Biochemist: How does a nanobody grip a largely helical patch where charged and polar side chains are mixed with a few greasy ones? That is the problem on this target, a predicted acetyltransferase from Bacillota.

The target sequence is: MDIRFATMNDIDAVTELERRCFPPEEAAEKDSFEKRLTVFPNHFWLLEDSGKLASMINGMTTDIPILRDEMFEDATMHREEGQWQMIFGVATLPEYQKMGCASKLMERVIADVKEQERKGIVLTCKESLIPFYERFGFVNEGKSMSKHGGAVWYDMRLVFEEL

The starting nanobody is: QVQLQESGGGLVQPGGSLRLSCAASGSTSGILAMGWYRQVPGKERELVATINSQGIPNFADSARGRFTISRGNAKNTVYLQMNNLKPEDTAVYYCWSYDAFVPGGETWGQGTQVTVSS

Backbone model:
Amino acid sequence: MDIRFATMNDIDAVTELERRCFPPEEAAEKDSFEKRLTVFPNHFWLLEDSGKLASMINGMTTDIPILRDEMFEDATMHREEGQWQMIFGVATLPEYQKMGCASKLMERVIADVKEQERKGIVLTCKESLIPFYERFGFVNEGKSMSKHGGAVWYDMRLVFEEL
Amino acid sequence: QVQLQESGGGLVQPGGSLRLSCAASGSTSGILAMGWYRQVPGKERELVATINSQGIPNFADSARGRFTISRGNAKNTVYLQMNNLKPEDTAVYYCWSYDAFVPGGETWGQGTQVTVSS
Repeated sequence: MDIRFATMNDIDAVTELERRCFPPEEAAEKDSFEKRLTVFPNHFWLLEDSGKLASMINGMTTDIPILRDEMFEDATMHREEGQWQMIFGVATLPEYQKMGCASKLMERVIADVKEQERKGIVLTCKESLIPFYERFGFVNEGKSMSKHGGAVWYDMRLVFEEL
Repeated sequence: QVQLQESGGGLVQPGGSLRLSCAASGSTSGILAMGWYRQVPGKERELVATINSQGIPNFADSARGRFTISRGNAKNTVYLQMNNLKPEDTAVYYCWSYDAFVPGGETWGQGTQVTVSS
């Protein structure tokens, strides 16, 4: 299995993966991915198995320290030099779940963001996934103000130690 | 406020080449991407190519392999080099920018006509 960054050539594959992994009210649509891939393709981590897209993590960078709902649909909020990596989603095809794909991909994201010398990573997740993210060192900061997709979310933050 | 000024359109024979230029001026520090869309009368405006602030390009299928996009040094100028032009490339070509400080993000040039005809 290989990890790489996305290009615009991946737009159909990433859109289909998103559709298969998230409810329609939460899933980003193709036109949102078009803007994201135009602006920050270097923040789309893709895990492939023999050319098949198995798992994806994507998000923008910013100095805003909280993941806001408008970030999901407004790629102009991206700041390449931002101190926080936001994560919009961790999507793994059902047939690849329980194979450690999301964990392997998250470990690569953490390593890359640390190498980029950012302060840390911010995401929201559903309550059932809090233990999963805690294993990587994310801290549960409580219920989010986010209303994305009409769901209840928890803010999670991974802060890298100072030098 | 970003202003976009286009140049380089014109009439060319099939198989020919043209180079379009677009200069952005005004408050350009928030530009995240620039590029080109085109519009054939009676159709919707369609993407041709973009390039982001890190130099990563994107092309529509119809442009891939025939067109290249580049940015000028340290600058808010983009160039579209169009090679092996076909009659179906005939359209008005609009410069486009995507900007953090513009409501809705998008700014458009006035357009330049490209006509591919023998």

Structural biologist: The structures and changes in binding discussed here are all computed, and none is measured. Numbering runs sequentially along each chain, with no antibody scheme. Each trial modifies the best design so far, the incumbent.

Biochemist: True or false: A100S in the binder's CDR3 would boost affinity.

Structural biologist: True, predicted affinity goes up, and the substitution is kept. Ala100 only grazes the target's Thr76 and Arg79, whereas Ser100 rests against Thr76. A small hydroxyl side chain may suit that polar neighbourhood.

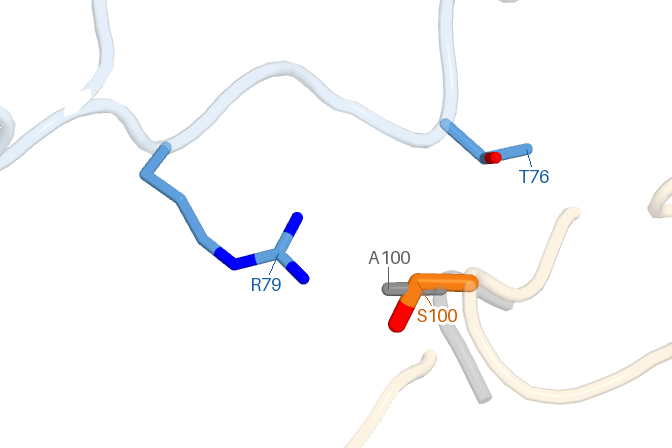
A100S beside target Thr76 and Arg79, with the old side chain gray, the new one orange and target residues blue. Only one of the repeated predictions is pictured each time, with dashes for its possible hydrogen bonds; some don't hold up in repeat predictions, and the text doesn't count them.

Biochemist: Is the E106D version a better binder than the incumbent?

Structural biologist: No, it's predicted to be poorer. Glu106 in CDR3 both lies against target Lys35 and forms a salt bridge with it. Aspartate, one methylene shorter, keeps the bridge but loses the packing, so reach seems to matter as well as charge.

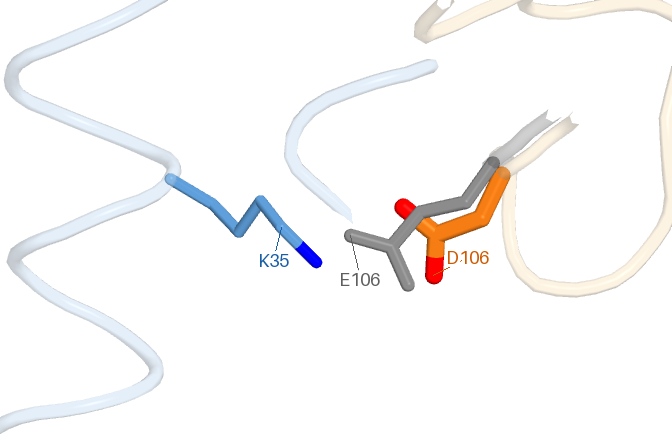
E106D beside target Lys35.

Biochemist: What is the expected effect of P103S on binding?

Structural biologist: Essentially none is expected, so the incumbent stays. Neither proline nor serine at this CDR3 position makes a lasting contact with the target.

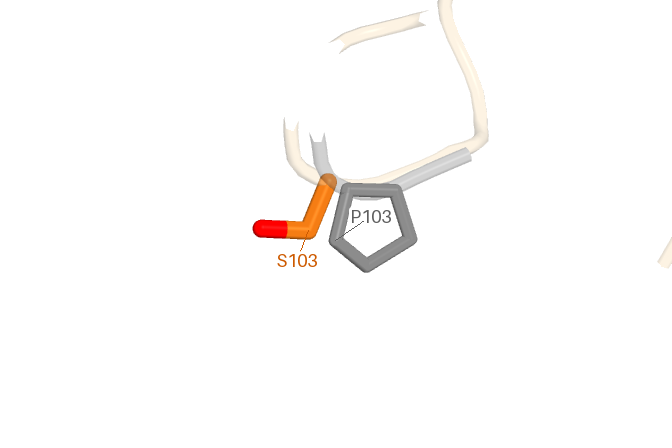
P103S, with no target residue near enough to draw.

Biochemist: True or false: Q54H together with E106Q would raise affinity.

Structural biologist: False; predicted affinity falls sharply. In the incumbent, Gln54 of CDR2 leans on target Glu80, and Glu106 pairs with target Lys35. The variant has no reliable placement on the target. A neutral glutamine cannot keep the salt bridge, but the histidine could also contribute.

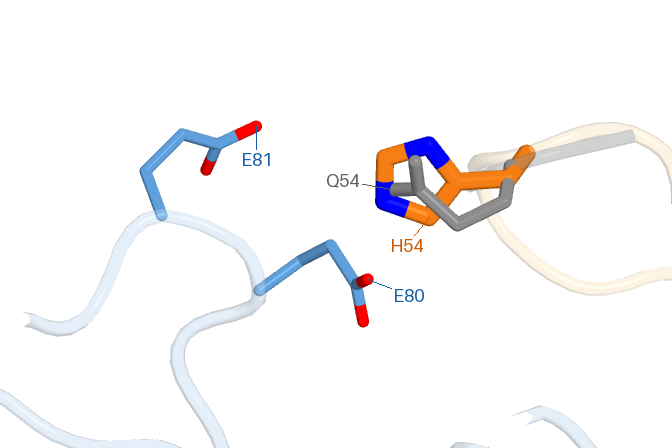
Q54H beside target Glu80 and Glu81.

Biochemist: Does the version with D99S and F101L bind better than the incumbent?

Structural biologist: Yes, it's predicted to, and both substitutions carry forward. Binder residue 99 merely brushes target Thr76 before and after, and residue 101 has no stable contact in either form. The contacts don't explain the gain, and neither CDR3 change can take sole credit.

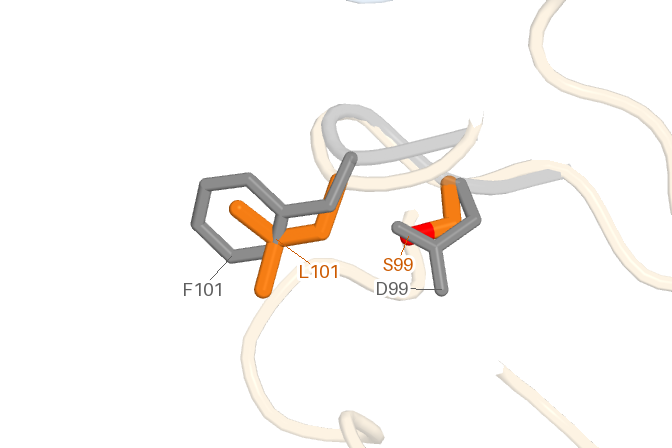
D99S and F101L, with no target residue near enough to draw.

Biochemist: What should S100E do to binding?

Structural biologist: It is expected to diminish it greatly. The binder exchanges serine's packing against target Thr76 for a salt bridge to target Arg79. Perhaps that ion pair cannot repay the cost of ordering a long, charged side chain and stripping away its water.

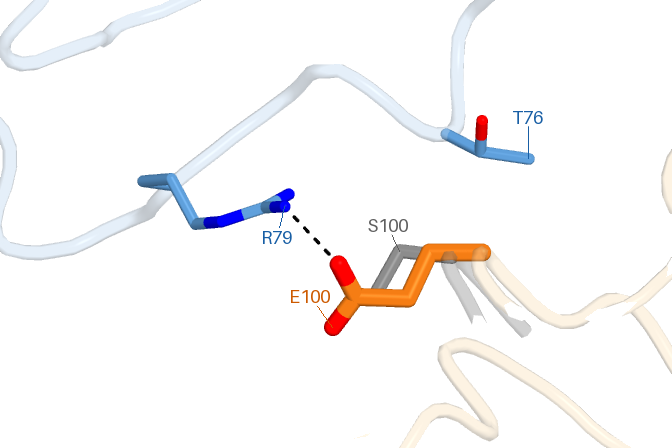
S100E beside target Thr76 and Arg79.

Biochemist: True or false: A33F with W96D would boost affinity.

Structural biologist: False; computed affinity drops steeply. Ala33 in CDR1 just reaches target Thr38, while Trp96 in CDR3 covers target Lys35 and Thr38. The variant cannot be placed with confidence. Added bulk at 33 or a carboxylate replacing the broad ring could each be responsible.

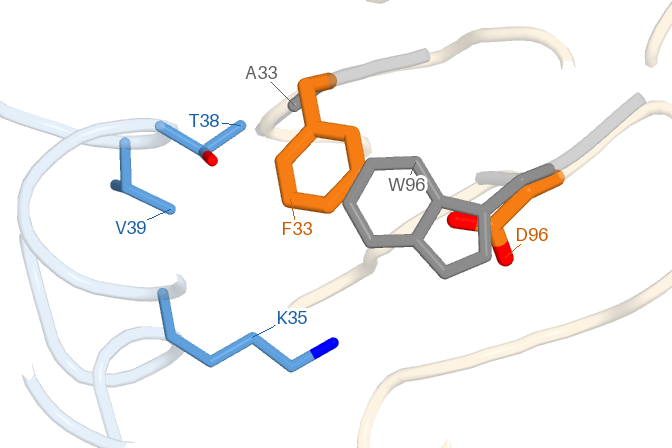
A33F and W96D beside target Lys35, Thr38 and Val39.

Biochemist: Is the S99N version a better binder than the incumbent?

Structural biologist: No, it's modelled as a poorer one. Asparagine, like serine, only skims target Thr76, so the contacts leave the difference unexplained.

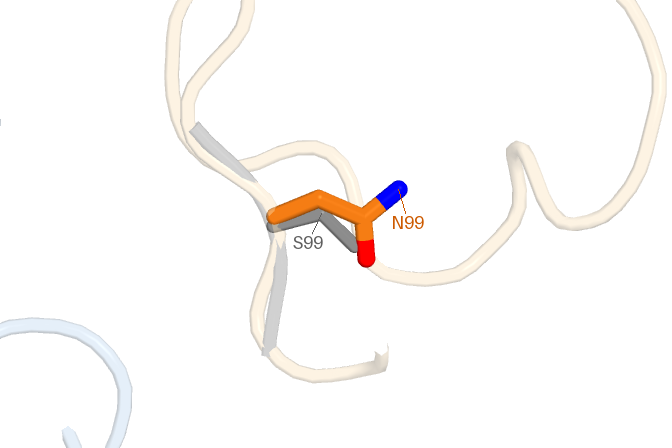
S99N, with no target residue near enough to draw.

Biochemist: What is the expected effect of T50N plus Y98Q?

Structural biologist: Much weaker binding is expected. Thr50 in CDR2 sits against target Thr38, and Tyr98 in CDR3 nestles among target Lys35, Val39, Ala75 and Thr76. With amides at both positions, no dependable binding arrangement emerges. This trial cannot separate the two substitutions.

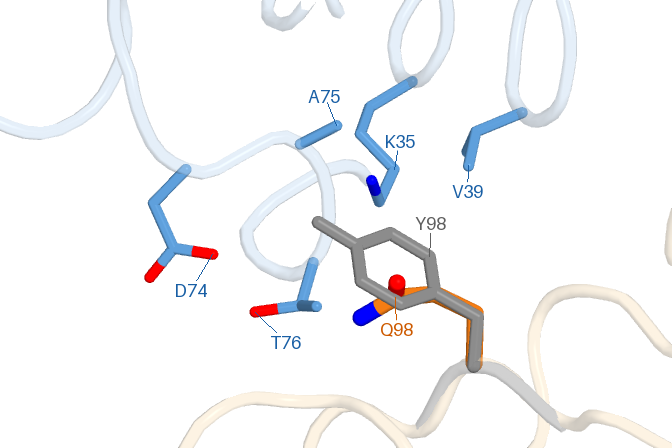
Y98Q, with the variant laid onto the earlier design's pose, beside target Lys35, Val39, Asp74, Ala75 and Thr76.

Biochemist: True or false: W96A would increase affinity.

Structural biologist: False; predicted affinity goes far down. Alanine loses the tryptophan's hold on target Lys35 and Thr38. Binder Asn52 also loses its hydrogen bond to the Thr38 backbone, and binder Glu106 its salt bridge to Lys35. The large ring appears to support neighbouring interactions as well as its own.

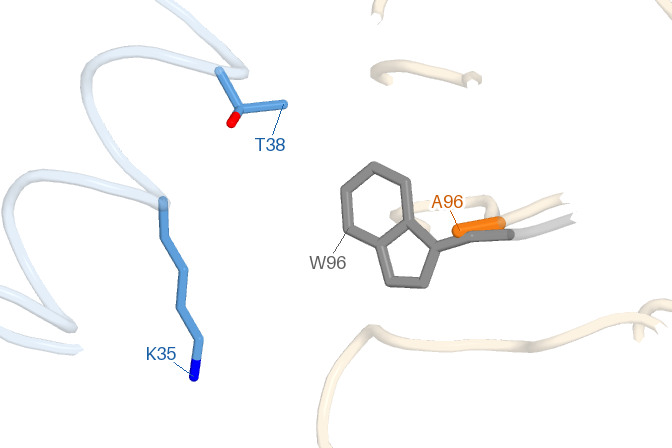
W96A beside target Lys35 and Thr38.

Biochemist: Does combining Q54D and S100A give a better binder than the incumbent?

Structural biologist: No, a far poorer one is predicted. Where the binder's neutral Gln54 lies against target Glu80, aspartate brings two negative charges together, which probably repel. Binder Ala100 still meets target Thr76 here, though without the hydroxyl. The pair alone doesn't show how the loss divides.

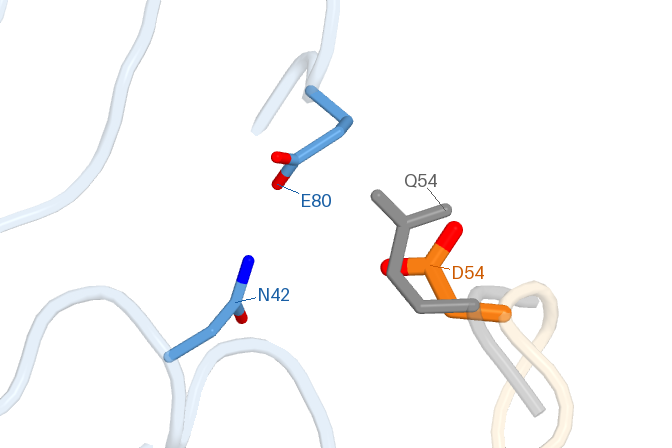
Q54D beside target Asn42 and Glu80.

Biochemist: How is S100N expected to affect binding?

Structural biologist: It is expected to diminish it. Asparagine keeps serine's contact with target Thr76 and adds one with target Arg79. As with glutamate, engaging Arg79 brings no benefit, which suggests that this position prefers a small side chain.

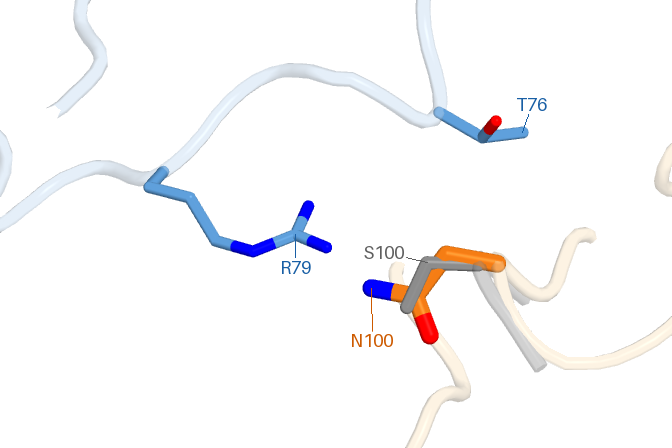
S100N beside target Thr76 and Arg79.

Biochemist: True or false: L32F with Y98N would boost affinity.

Structural biologist: False; modelled affinity is much lower. Leu32 in CDR1 shares target Val39 and Thr76 with binder Tyr98, which also reaches target Lys35 and Ala75. The variant's position on the target is uncertain. Enlarging one side chain while shrinking the other may spoil their joint fit.

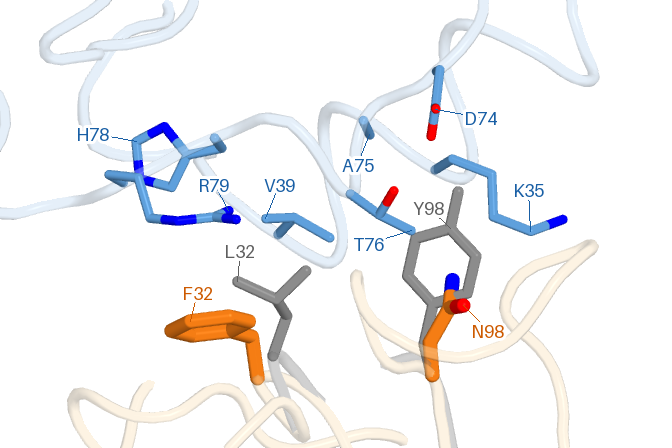
Y98N and L32F, with the variant laid onto the earlier design's pose, near target residues including Lys35, Val39, Ala75 and Thr76.

Biochemist: Is Y98Q on its own better than the incumbent?

Structural biologist: No, it's predicted to bind far more poorly. Again there is no trustworthy placement, so replacing this tyrosine is damaging even without T50N. A flexible amide presumably cannot match the ring's broad surface against target Lys35, Val39, Ala75 and Thr76.

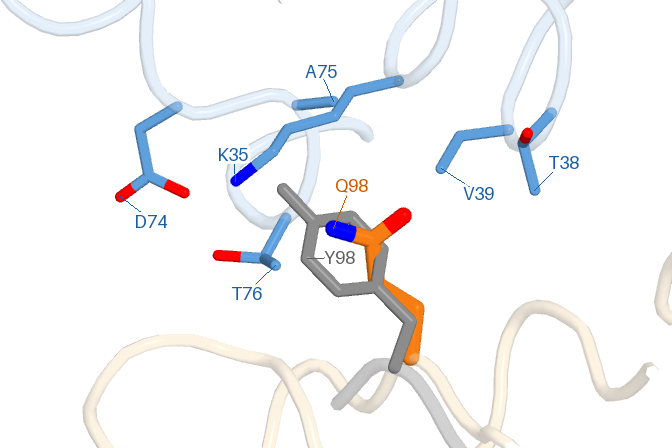
Y98Q beside target Lys35, Thr38, Val39, Asp74, Ala75 and Thr76.

Biochemist: What is the expected effect of N58T?

Structural biologist: A large loss of binding is expected. Asn58 in CDR2 touches target Met8 and hydrogen-bonds to the backbone of target Leu37. Threonine keeps the Met8 contact but loses that bond, probably for lack of reach. A new hydrogen bond from binder Tyr37 to target Glu34 does not compensate.

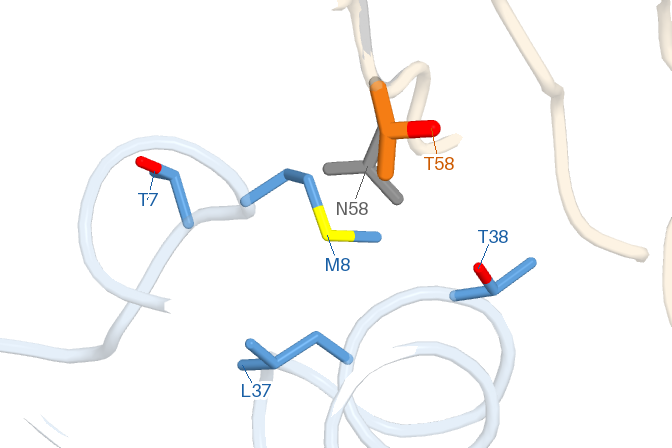
N58T beside target Thr7, Met8, Leu37 and Thr38.

Biochemist: True or false: S99Y would raise affinity.

Structural biologist: False; predicted affinity falls a long way. Binder Ser99 has only glancing contact with target Thr76, and the tyrosine variant settles into no convincing arrangement. The bulky ring might disturb CDR3 next to Tyr98, but the contacts cannot establish that.

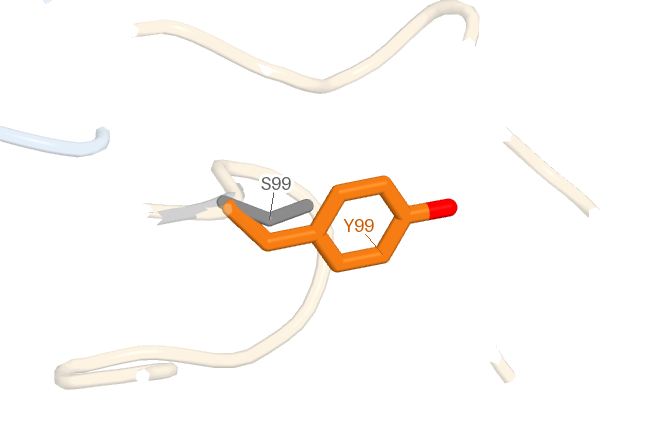
S99Y, with no target residue near enough to draw.

Biochemist: Does Q54D alone make a better binder than the incumbent?

Structural biologist: No, it's predicted to be poorer. Packing against target Glu80 again gives way to neighbouring like charges, although binder Tyr37 gains a hydrogen bond to target Glu34. The loss is smaller than with S100A included, which suggests that the binder's Ser100 is worth keeping.

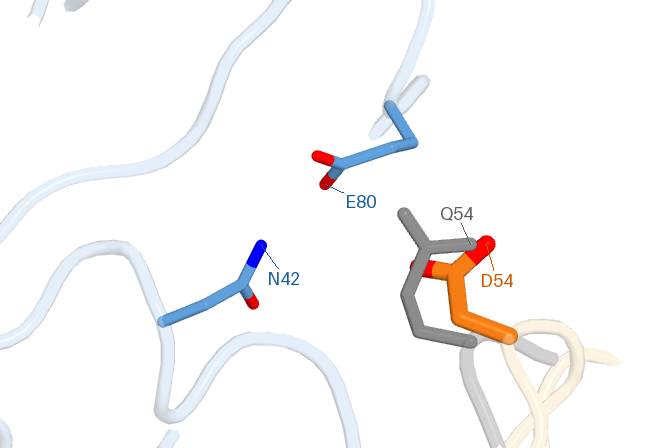
Q54D beside target Asn42 and Glu80.

Biochemist: What should N58Q do to binding?

Structural biologist: It is expected to enhance it greatly, and this becomes the incumbent. Glutamine keeps the contact with target Met8, adds target Thr7, and hydrogen-bonds to the target backbone at Met8 instead of Leu37. The extra methylene plausibly gives the amide a better-placed partner.

In the binder's framework, Tyr37 gains a hydrogen bond to target Glu34, Leu47 settles against that same glutamate, and Arg64 against target Asn9. The Tyr37 bond also appears in two poorer variants, so it is unlikely to explain the gain alone.

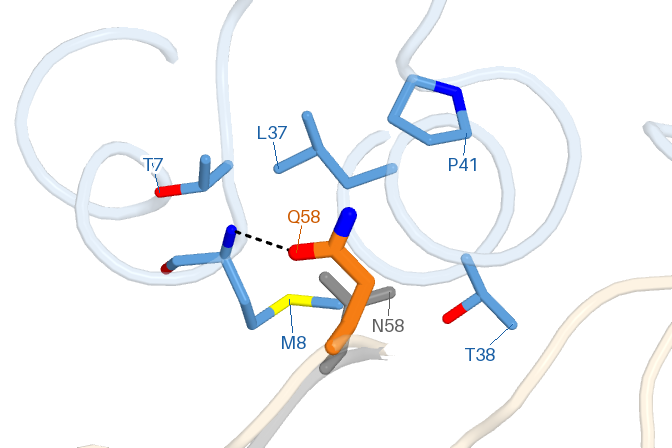
N58Q beside target Thr7, Met8, Leu37, Thr38 and Pro41.

Biochemist: Which design is best overall?

Structural biologist: The one carrying N58Q, D99S, A100S and F101L. It is predicted to bind far better than the start, with a confidently modelled interface.

Its sequence is: QVQLQESGGGLVQPGGSLRLSCAASGSTSGILAMGWYRQVPGKERELVATINSQGIPQFADSARGRFTISRGNAKNTVYLQMNNLKPEDTAVYYCWSYSSLVPGGETWGQGTQVTVSS

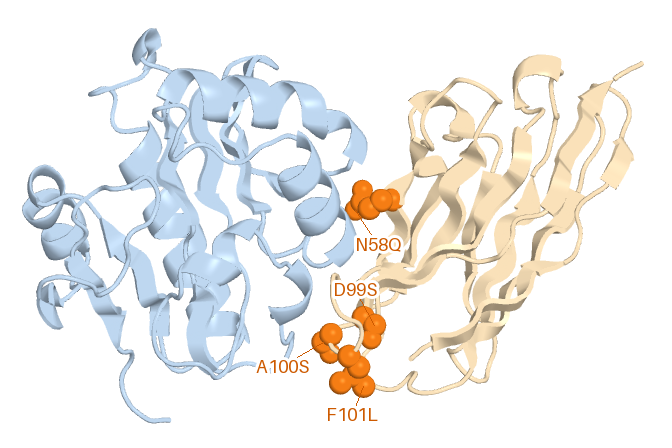
The whole final complex, with the target pale blue, the binder pale orange and side chains that differ from the start as orange spheres.

Biochemist: So what does this target want from a binder?

Structural biologist: The predictions favor large aromatics at binder positions 96 and 98: tryptophan over target Lys35 and Thr38, and tyrosine among target Lys35, Val39, Ala75 and Thr76. Around them, they favor glutamate at 106 to pair with target Lys35, glutamine at 58 to reach the target's Met8 backbone, neutral glutamine at 54 beside target Glu80, and a small serine at 100 against target Thr76.

The binder's Ser99 and Leu101 are favored as a pair despite little contact. Its Leu32, Thr50, Asn52 and Ile56 also line the interface, though no trial isolates them.

The predictions argue against stripping either aromatic, shortening binder residues 58 or 106, putting a negative charge beside target Glu80, or enlarging the serines at 99 and 100, even when that adds a contact.